The target is the inositol diphosphatase DSP2 of flowering plants. The site on it is made largely of loops, with a few helical residues, and mixes nonpolar side chains with acidic and basic ones. The binder is a helical miniprotein of 74 residues. Every structure here is a prediction, and every statement about binding is inferred from those structures, with nothing measured.

Target sequence: MQLEISPRQRSQQQKEEEGEHQQRAGEEAVGAVFSIEPWVDAAAVLVPPLNFAEVNDGIFRSGFPAADNFAFLLSLKLRSIVYLCPEPYPEENTRFLEQNGIKLHQFGIDGSKELLVNIPEEKIREALKVILDVRNQPVLIHCKRGKHRTGCVVGCLRKLQKWCLTSVFDEYQHFAAAKARSTDQRFMELFDTSSLMHLTASQC

Starting binder: GDEEKLAEIERLFEHAEANPDDEDGADRDLDRIFKLLAQLGGHPEVQKNLRRARELTQELEAYWAEKRAEAARQ

Predicted complex (target, then binder):
């Protein structure tokens, strides 16, 4: 589920005019200009962050955004970001969030050597409470590459949504690919959803 | 300090780029690069290296996927 902003349809077709390409915009340049023809090429492509995908309507996931991803993030109309790394958020990223009224919710999970990570179940619960609160949506969930820590949070969300474990693991493995870890999948399998059941719309 | 972290980031980029067939090694290099970049905060080099790390990650993952697809056709 890749989100792309493409004003394709309205750009190139309208300008199939003949003759004078340079001046086609000039005649309406009057200030009261009706929409000067959308000859403006909207081929500018917003660049999504690494491993970007939609989880649910208003819930997104990715790896670490860089500044060239910020325009794409604006297109999502984010109200918040759930950041899963323990390191401080980079200064330019923090300024971007502040300038655009996006709230940062940091739930740092130590990823050192990943084989030694003891995933803190309580932090996952707190992150899910933020994610599922519609007042925080649209929300982006991210870590470094959008695979392991992000995959654990999303997998636990799917378990809360009553997905069977086969489907939960299939989604996790789609993003983690060859880097899928059995410890992450075991964590999702053992994750207790009972205290969070009231936060889902599904009654399955 | 910052200069030592940036030098390590460059070494990690060079190592991953030189050893694309060592998938696990390049994977660890990339994770370390992201971690160091997050620790550098507002340093002027952070954003361009975040972009570089994303692009290298995408290139390597495409390379590994192609190698696996090639092997599966045999």
């Amino acid at each position: 589920m890749q989100l792309e902003i493409s004003p394709r349809q309205r750009s190139q077709q309208q300008k199939e005019e003949e003759g004078e390409h340079q001046q086609r915009a000039g005649e309406e340049a009057v200030g009261a200009v009706f929409s000067i023809e959308p000859w403006v090429d909207a081929a500018a492509v917003l660049v999504p962050p690494l491993n970007f995908a939609e989880v649910n309507d208003g819930i997104f996931r990715s790896g670490f955004p860089a500044a060239d991803n910020f325009a794409f993030l604006l297109s999502l109309k984010l109200r918040s970001i759930v950041y899963l790394c323990p390191e401080p958020y980079p200064e330019e990223n923090t300024r971007f969030l502040e300038q655009n009224g996006i709230k940062l919710h940091q739930f740092g999970i130590d990823g050192s050597k990943e084989l030694l990570v003891n995933i803190p179940e309580e932090k996952i619960r707190e992150a899910l409470k933020v994610i599922l609160d519609v007042r925080n949506q649209p929300v982006l969930i991210h870590c470094k590459r959008g695979k392991h820590r992000t995959g654990c949070v999303v997998g636990c969300l799917r378990k809360l949504q009553k997905w069977c474990l086969t489907s939960v693991f299939d989604e996790y493995q789609h993003f983690a690919a060859a880097k899928a870890r059995s410890t992450d999948q075991r964590f999702m399998e053992l994750f207790d959803t009972s205290s969070l059941m009231h936060l889902t719309a599904s009654q399955c | 300090g910052d200069e030592e972290k940036l030098a390590e980031i460059e070494r990690l980029f060079e190592h991953a780029e030189a050893n694309p067939d060592d998938e696990d090694g390049a994977d660890r290099d990339l994770d370390r690069i992201f971690k160091l970049l997050a620790q550098l905060g507002g340093h002027p080099e952070v954003q361009k290296n975040l972009r570089r790390a994303r692009e290298l990650t995408q290139e390597l993952e495409a390379y590994w996927a192609e190698k696996r697809a090639e092997a599966a056709r045999q």

The starting design, our first baseline, meets the target with its second and third helices. On helix 2, E23 and D24 form salt bridges with target K179, D27 and D31 do so with target R145, and F34 lies against target F64, K144 and R145. On helix 3, Q47 hydrogen-bonds to the target's A67 backbone and N93, R54 pairs with target D68, and E61 with target K147. Both chains have an L50: the binder's rests on target F64 and A66, while the target's lies against binder R54 and T57.

For the variant with D to G at position 31 and G to T at position 42, we'd expect binding to be far weaker than the baseline's. Binder D31 had a salt bridge with target R145, and G42, in a loop, only grazed target E91. The variant cannot be placed reliably on the target. Glycine removes a charge and tends to loosen a helix, while threonine restricts a loop, so either substitution could be responsible.

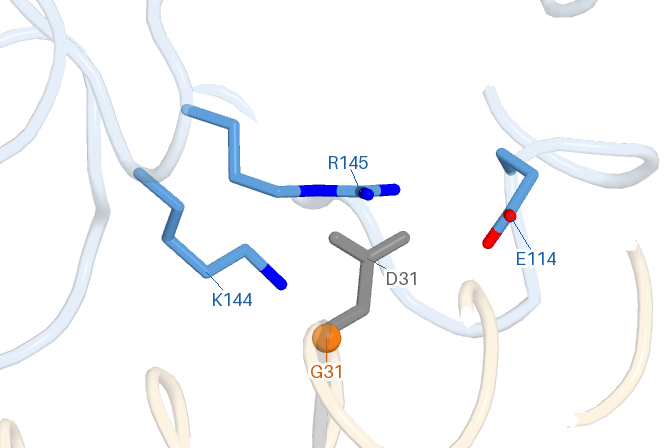
D to G at position 31, laid onto the baseline's pose near target E114, K144 and R145, with the old side chain gray, the new one orange and target residues blue. In every panel, a dashed line is a polar contact in that particular model; the discussion ignores those that don't recur across predictions.

Following A to W at position 53, the complex shows greatly impaired predicted binding. Binder A53, on helix 3, has no consistent target contact, and the tryptophan variant has no dependable docked position. The ring may be hard to accommodate in this design, but the contacts offer no explanation.

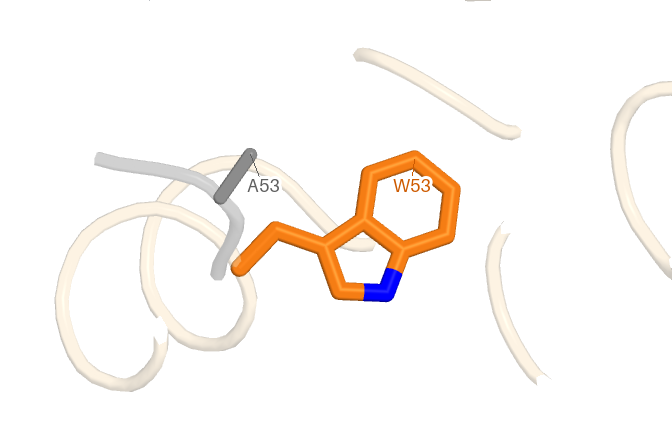
A to W at position 53, laid onto the baseline's pose, with no target residue near enough to draw.

Versus the baseline, D to K at position 27 is predicted to bind far worse. The aspartate paired with target R145 and lay against target K179, and with lysine the model settles on no clear arrangement. A positive charge between those basic residues probably turns attraction into repulsion.

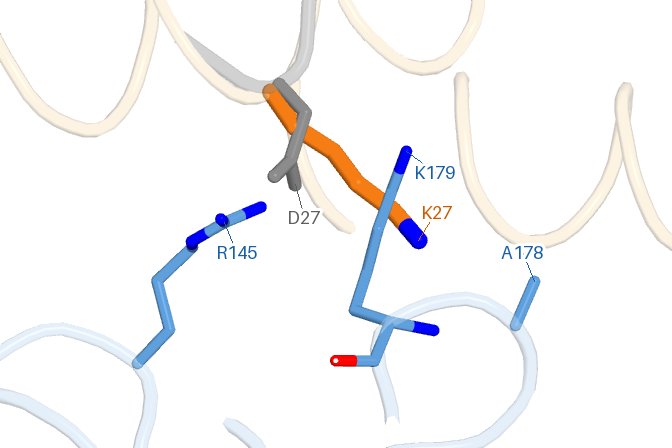
D to K at position 27, laid onto the baseline's pose near target R145, A178 and K179.

With E to K at position 23 and Q to E at position 58, the computed result is a loss in binding relative to the baseline. Binder residue 23 trades its salt bridge to target K179 for a backbone hydrogen bond, while E58 sits more fully against target L50 than the glutamine did. Lysine beside lysine and an acid against a leucine are both plausible costs, and this variant cannot separate them.

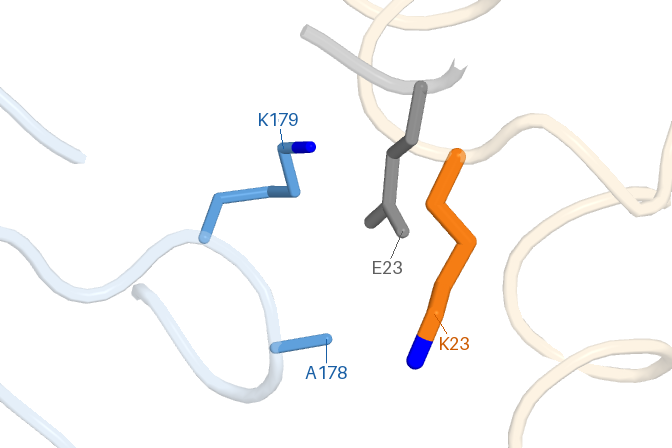
E to K at position 23, with target A178 and K179.

For F to W at position 34 with T to F at position 57, predicted binding is far lower. Binder F34 fitted against target F64, K144 and R145, and T57 against target L50. Both substitutions add bulk where the surfaces already meet, so crowding may be why no convincing complex emerges, though we cannot say at which position.

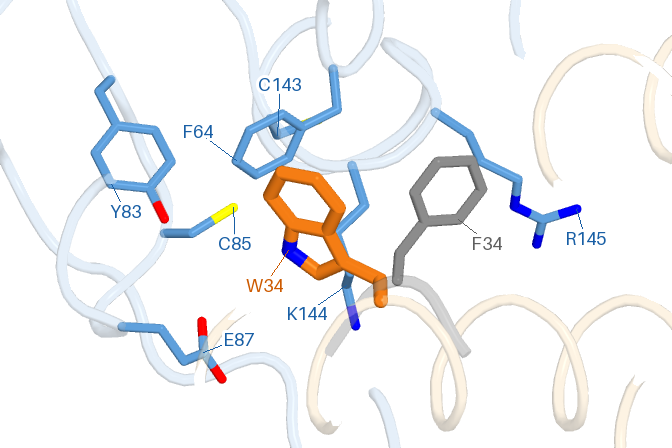
F to W at position 34, laid onto the baseline's pose among target F64, Y83, C85, E87, C143, K144 and R145.

For the L to I variant at binder position 50, we'd expect much weaker binding than the baseline's. The leucine lay on target F64 and A66, and with isoleucine the docking becomes uncertain. Isoleucine is just as hydrophobic but branches closer to the backbone, which suggests that this patch is sensitive to shape.

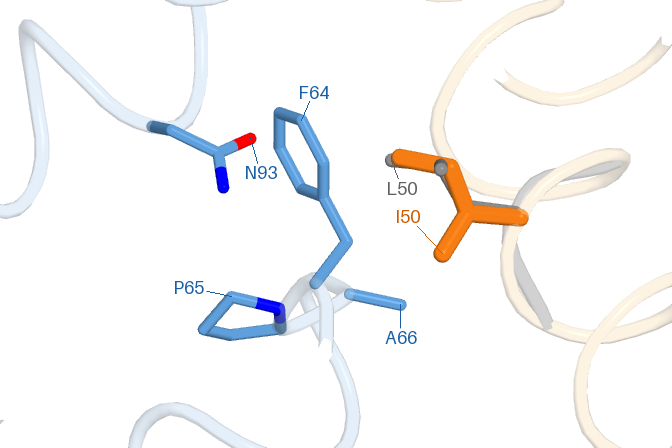
L to I at binder position 50, laid onto the baseline's pose near target F64, P65, A66 and N93.

Following V to I at position 46 and Q to A at position 58, modelled binding is badly impaired. Binder V46 only brushed target P90, and Q58 only brushed target L50, yet the variant has no well-defined place on the target. Such light contacts do not account for so large an effect, and neither substitution can be singled out.

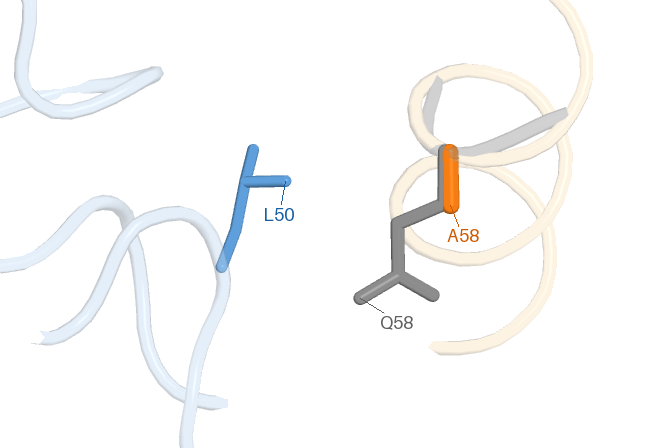
Q to A at position 58, laid onto the baseline's pose beside target L50.

Versus the baseline, E to T at position 23 with A to M at position 38 is predicted to bind far better. Binder T23 gives up the salt bridge and keeps only a glancing contact with target K179. Where A38 reached only target E87, M38 also lies against target F64 and P90. A long, flexible, nonpolar side chain suits that surface and is a plausible source of the gain, although the substitutions are not tested apart. Both go into the new baseline.

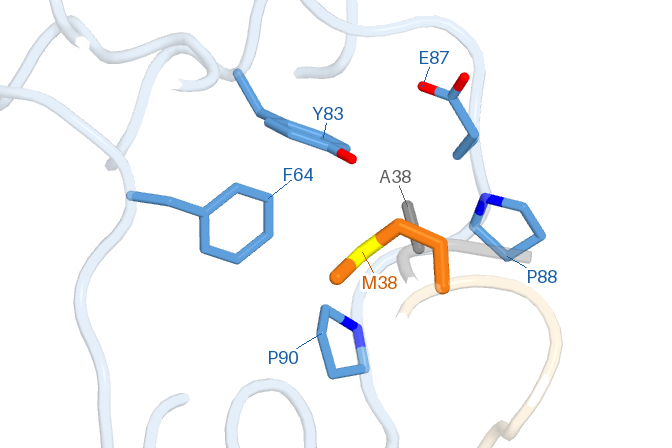
A to M at position 38, with target F64, Y83, E87, P88 and P90.

With L to R at position 37, the computed result is a large loss in binding. Binder L37, on helix 2, had no lasting target contact. The arginine forms a salt bridge with target E189, but in a different pose, so this is no simple addition to the existing interface. The leucine may help hold the binder's helices together, a job a charged residue does poorly.

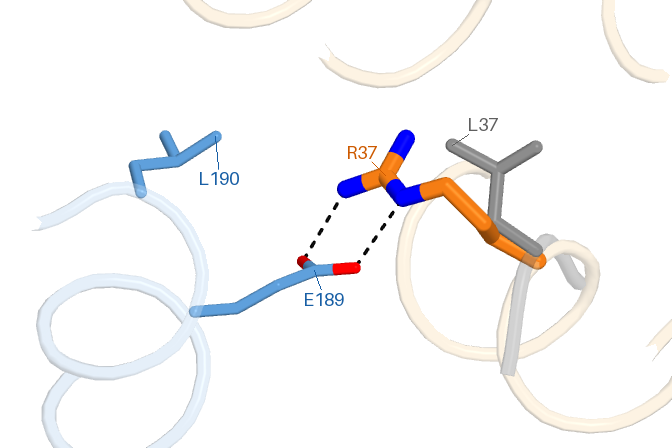
L to R at position 37, with the old binder laid onto the new pose near target E189 and L190.

For D to A at position 31, predicted binding is far lower. In this baseline, binder D31 bridges to target K113 and R145, and without it the model finds no trustworthy complex. Alanine is comfortable in a helix and nothing else is changed, so the missing carboxylate is the likely cause. That reading also fits the earlier glycine variant.

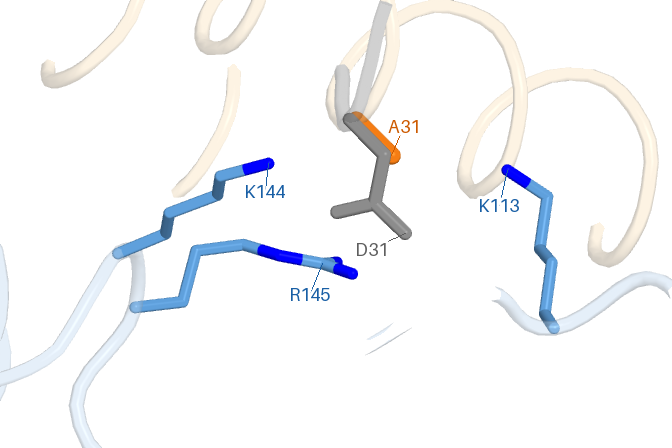
D to A at position 31, laid onto the baseline's pose near target K113, K144 and R145.

For the R to V variant at position 54, we'd expect weaker binding than the baseline's. The arginine lay along target P49 and L50, formed a salt bridge with D68 and hydrogen-bonded to N69. Valine only skims target L50 and F64. It seems to lack both the reach and the polar tip that this spot calls for.

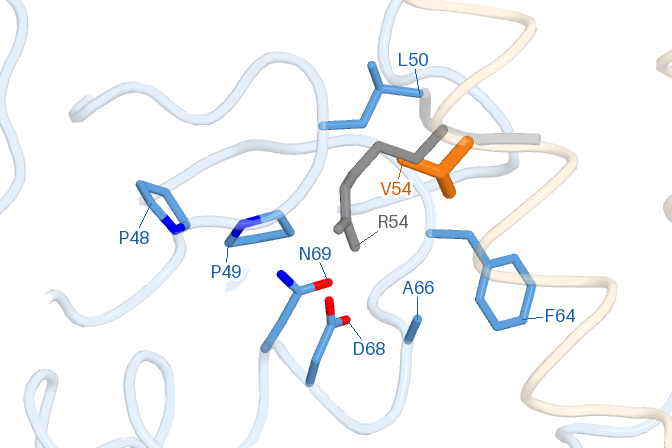
R to V at position 54, with target P48, P49, L50, F64, A66, D68 and N69.

Following E to D at position 61, the complex shows improved predicted binding. The salt bridge to target K147 survives, and farther along the binder, W64 now touches target A178 and K179 while R68 touches A178. The shorter acid may let this end of helix 3 settle closer to the target. D61 joins T23 and M38 in the baseline.

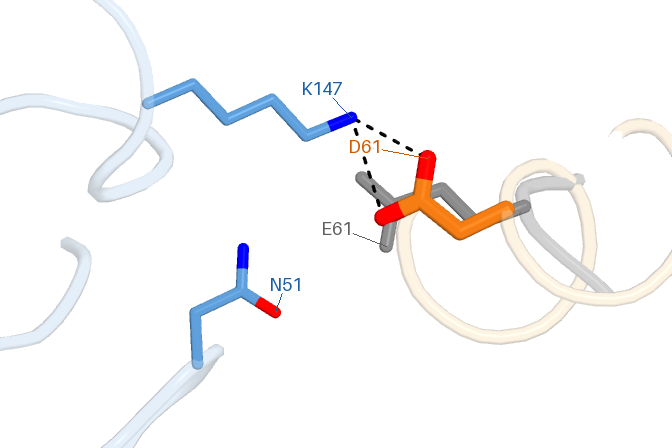
E to D at position 61, with target N51 and K147.

Versus the baseline, R to Y at position 51 with Q to M at position 58 is predicted to bind worse. Binder residue 51 lies against target D68 before and after, as residue 58 does against target L50, so the contacts leave the loss unexplained. Removing a positive charge near D68 may contribute, but the methionine cannot be ruled out.

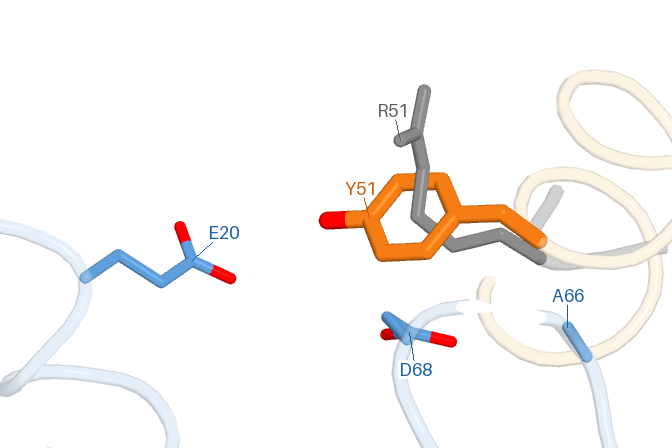
R to Y at position 51, with target E20, A66 and D68.

With A to W at position 53, now on the baseline carrying T23, M38 and D61, the computed result is a gain in binding. Alanine had no steady partner, whereas tryptophan lies against target L50, K144 and R145, whose nonpolar stretches suit a broad ring. The pose shifts as well. Binder D27 gains a backbone hydrogen bond to target R145, D31 a salt bridge to target K144, and V46 a contact with target P90. Binder D24 loses target K179, T57 loses R145, and W64 loses A178. This substitution fared very badly in the starting design, so the intervening changes presumably allow the binder to accommodate it, though we cannot tell which. W53 is carried forward.

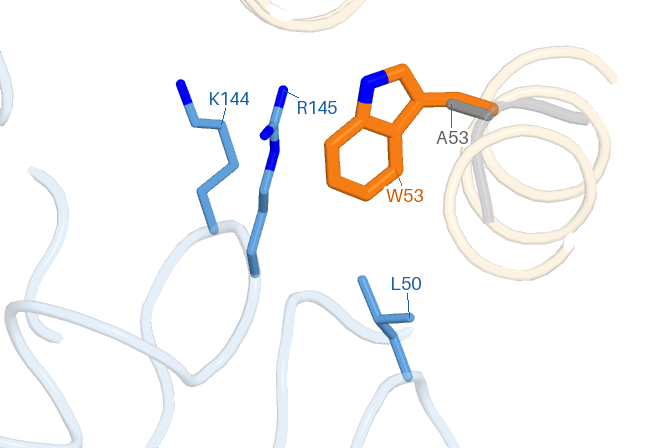
A to W at position 53, with the old binder laid onto the new pose near target L50, K144 and R145.

For F to D at position 34, predicted binding is far lower. The binder's ring rested on target F64 and K144, and the aspartate variant yields no reliable docking. Even with basic residues nearby, a small acid appears unable to replace that nonpolar packing.

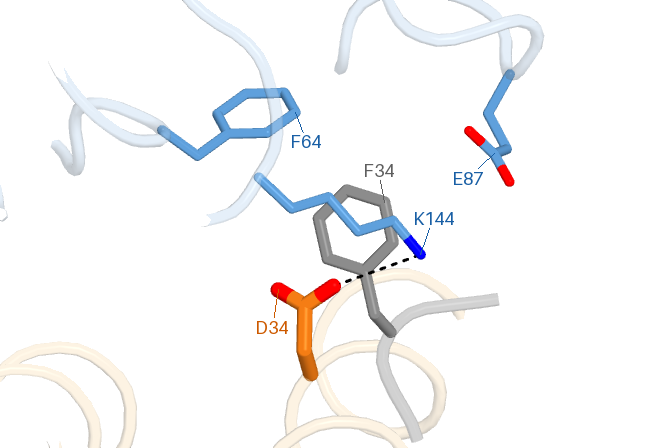
F to D at position 34, laid onto the baseline's pose near target F64, E87 and K144.

The best design overall carries E to T at position 23, A to M at 38, A to W at 53 and E to D at 61. Its interface is modelled with confidence, and it is predicted to bind far better than the starting design.

Final binder: GDEEKLAEIERLFEHAEANPDDTDGADRDLDRIFKLLMQLGGHPEVQKNLRRWRELTQELDAYWAEKRAEAARQ

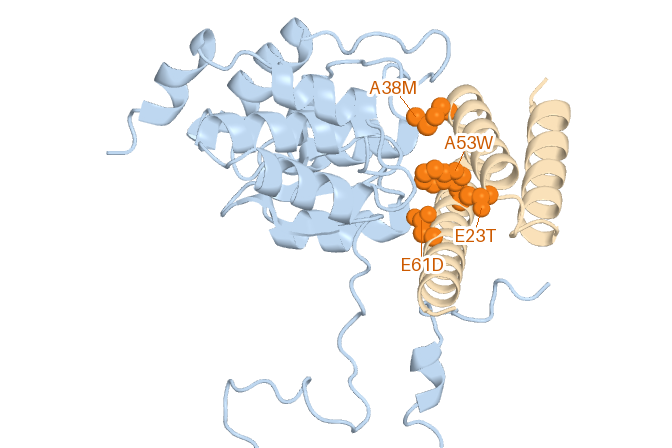
The whole final complex, with the target pale blue, the binder pale orange and the side chains that differ from the start as orange spheres.

The predictions favor a binder that covers target F64 with well-fitted nonpolar side chains: phenylalanine at binder position 34, leucine at 50 and methionine at 38, though the methionine's benefit is seen only alongside T23. They favor acids facing the target's basic loops, with aspartates at 27 and 31 toward R145 and K144, and aspartate over glutamate at 61 toward K147. The salt bridge from position 23 appears dispensable. Toward target D68 and N69 they favor arginine at 54, with R51 and Q47 retained nearby, although the first is never varied alone and the second never varied. Tryptophan at 53 helps against target L50, K144 and R145, but only in the design already carrying the other retained substitutions.

The predictions argue against reversing the charge at 27, removing it at 31, introducing one at 34 or 37, shortening 54 to valine, or changing the branching at 50. Adding bulk at 34 and 57 together is also disfavored. Every variant altering Q58 fares worse, but each carries another substitution, so that position remains an open question.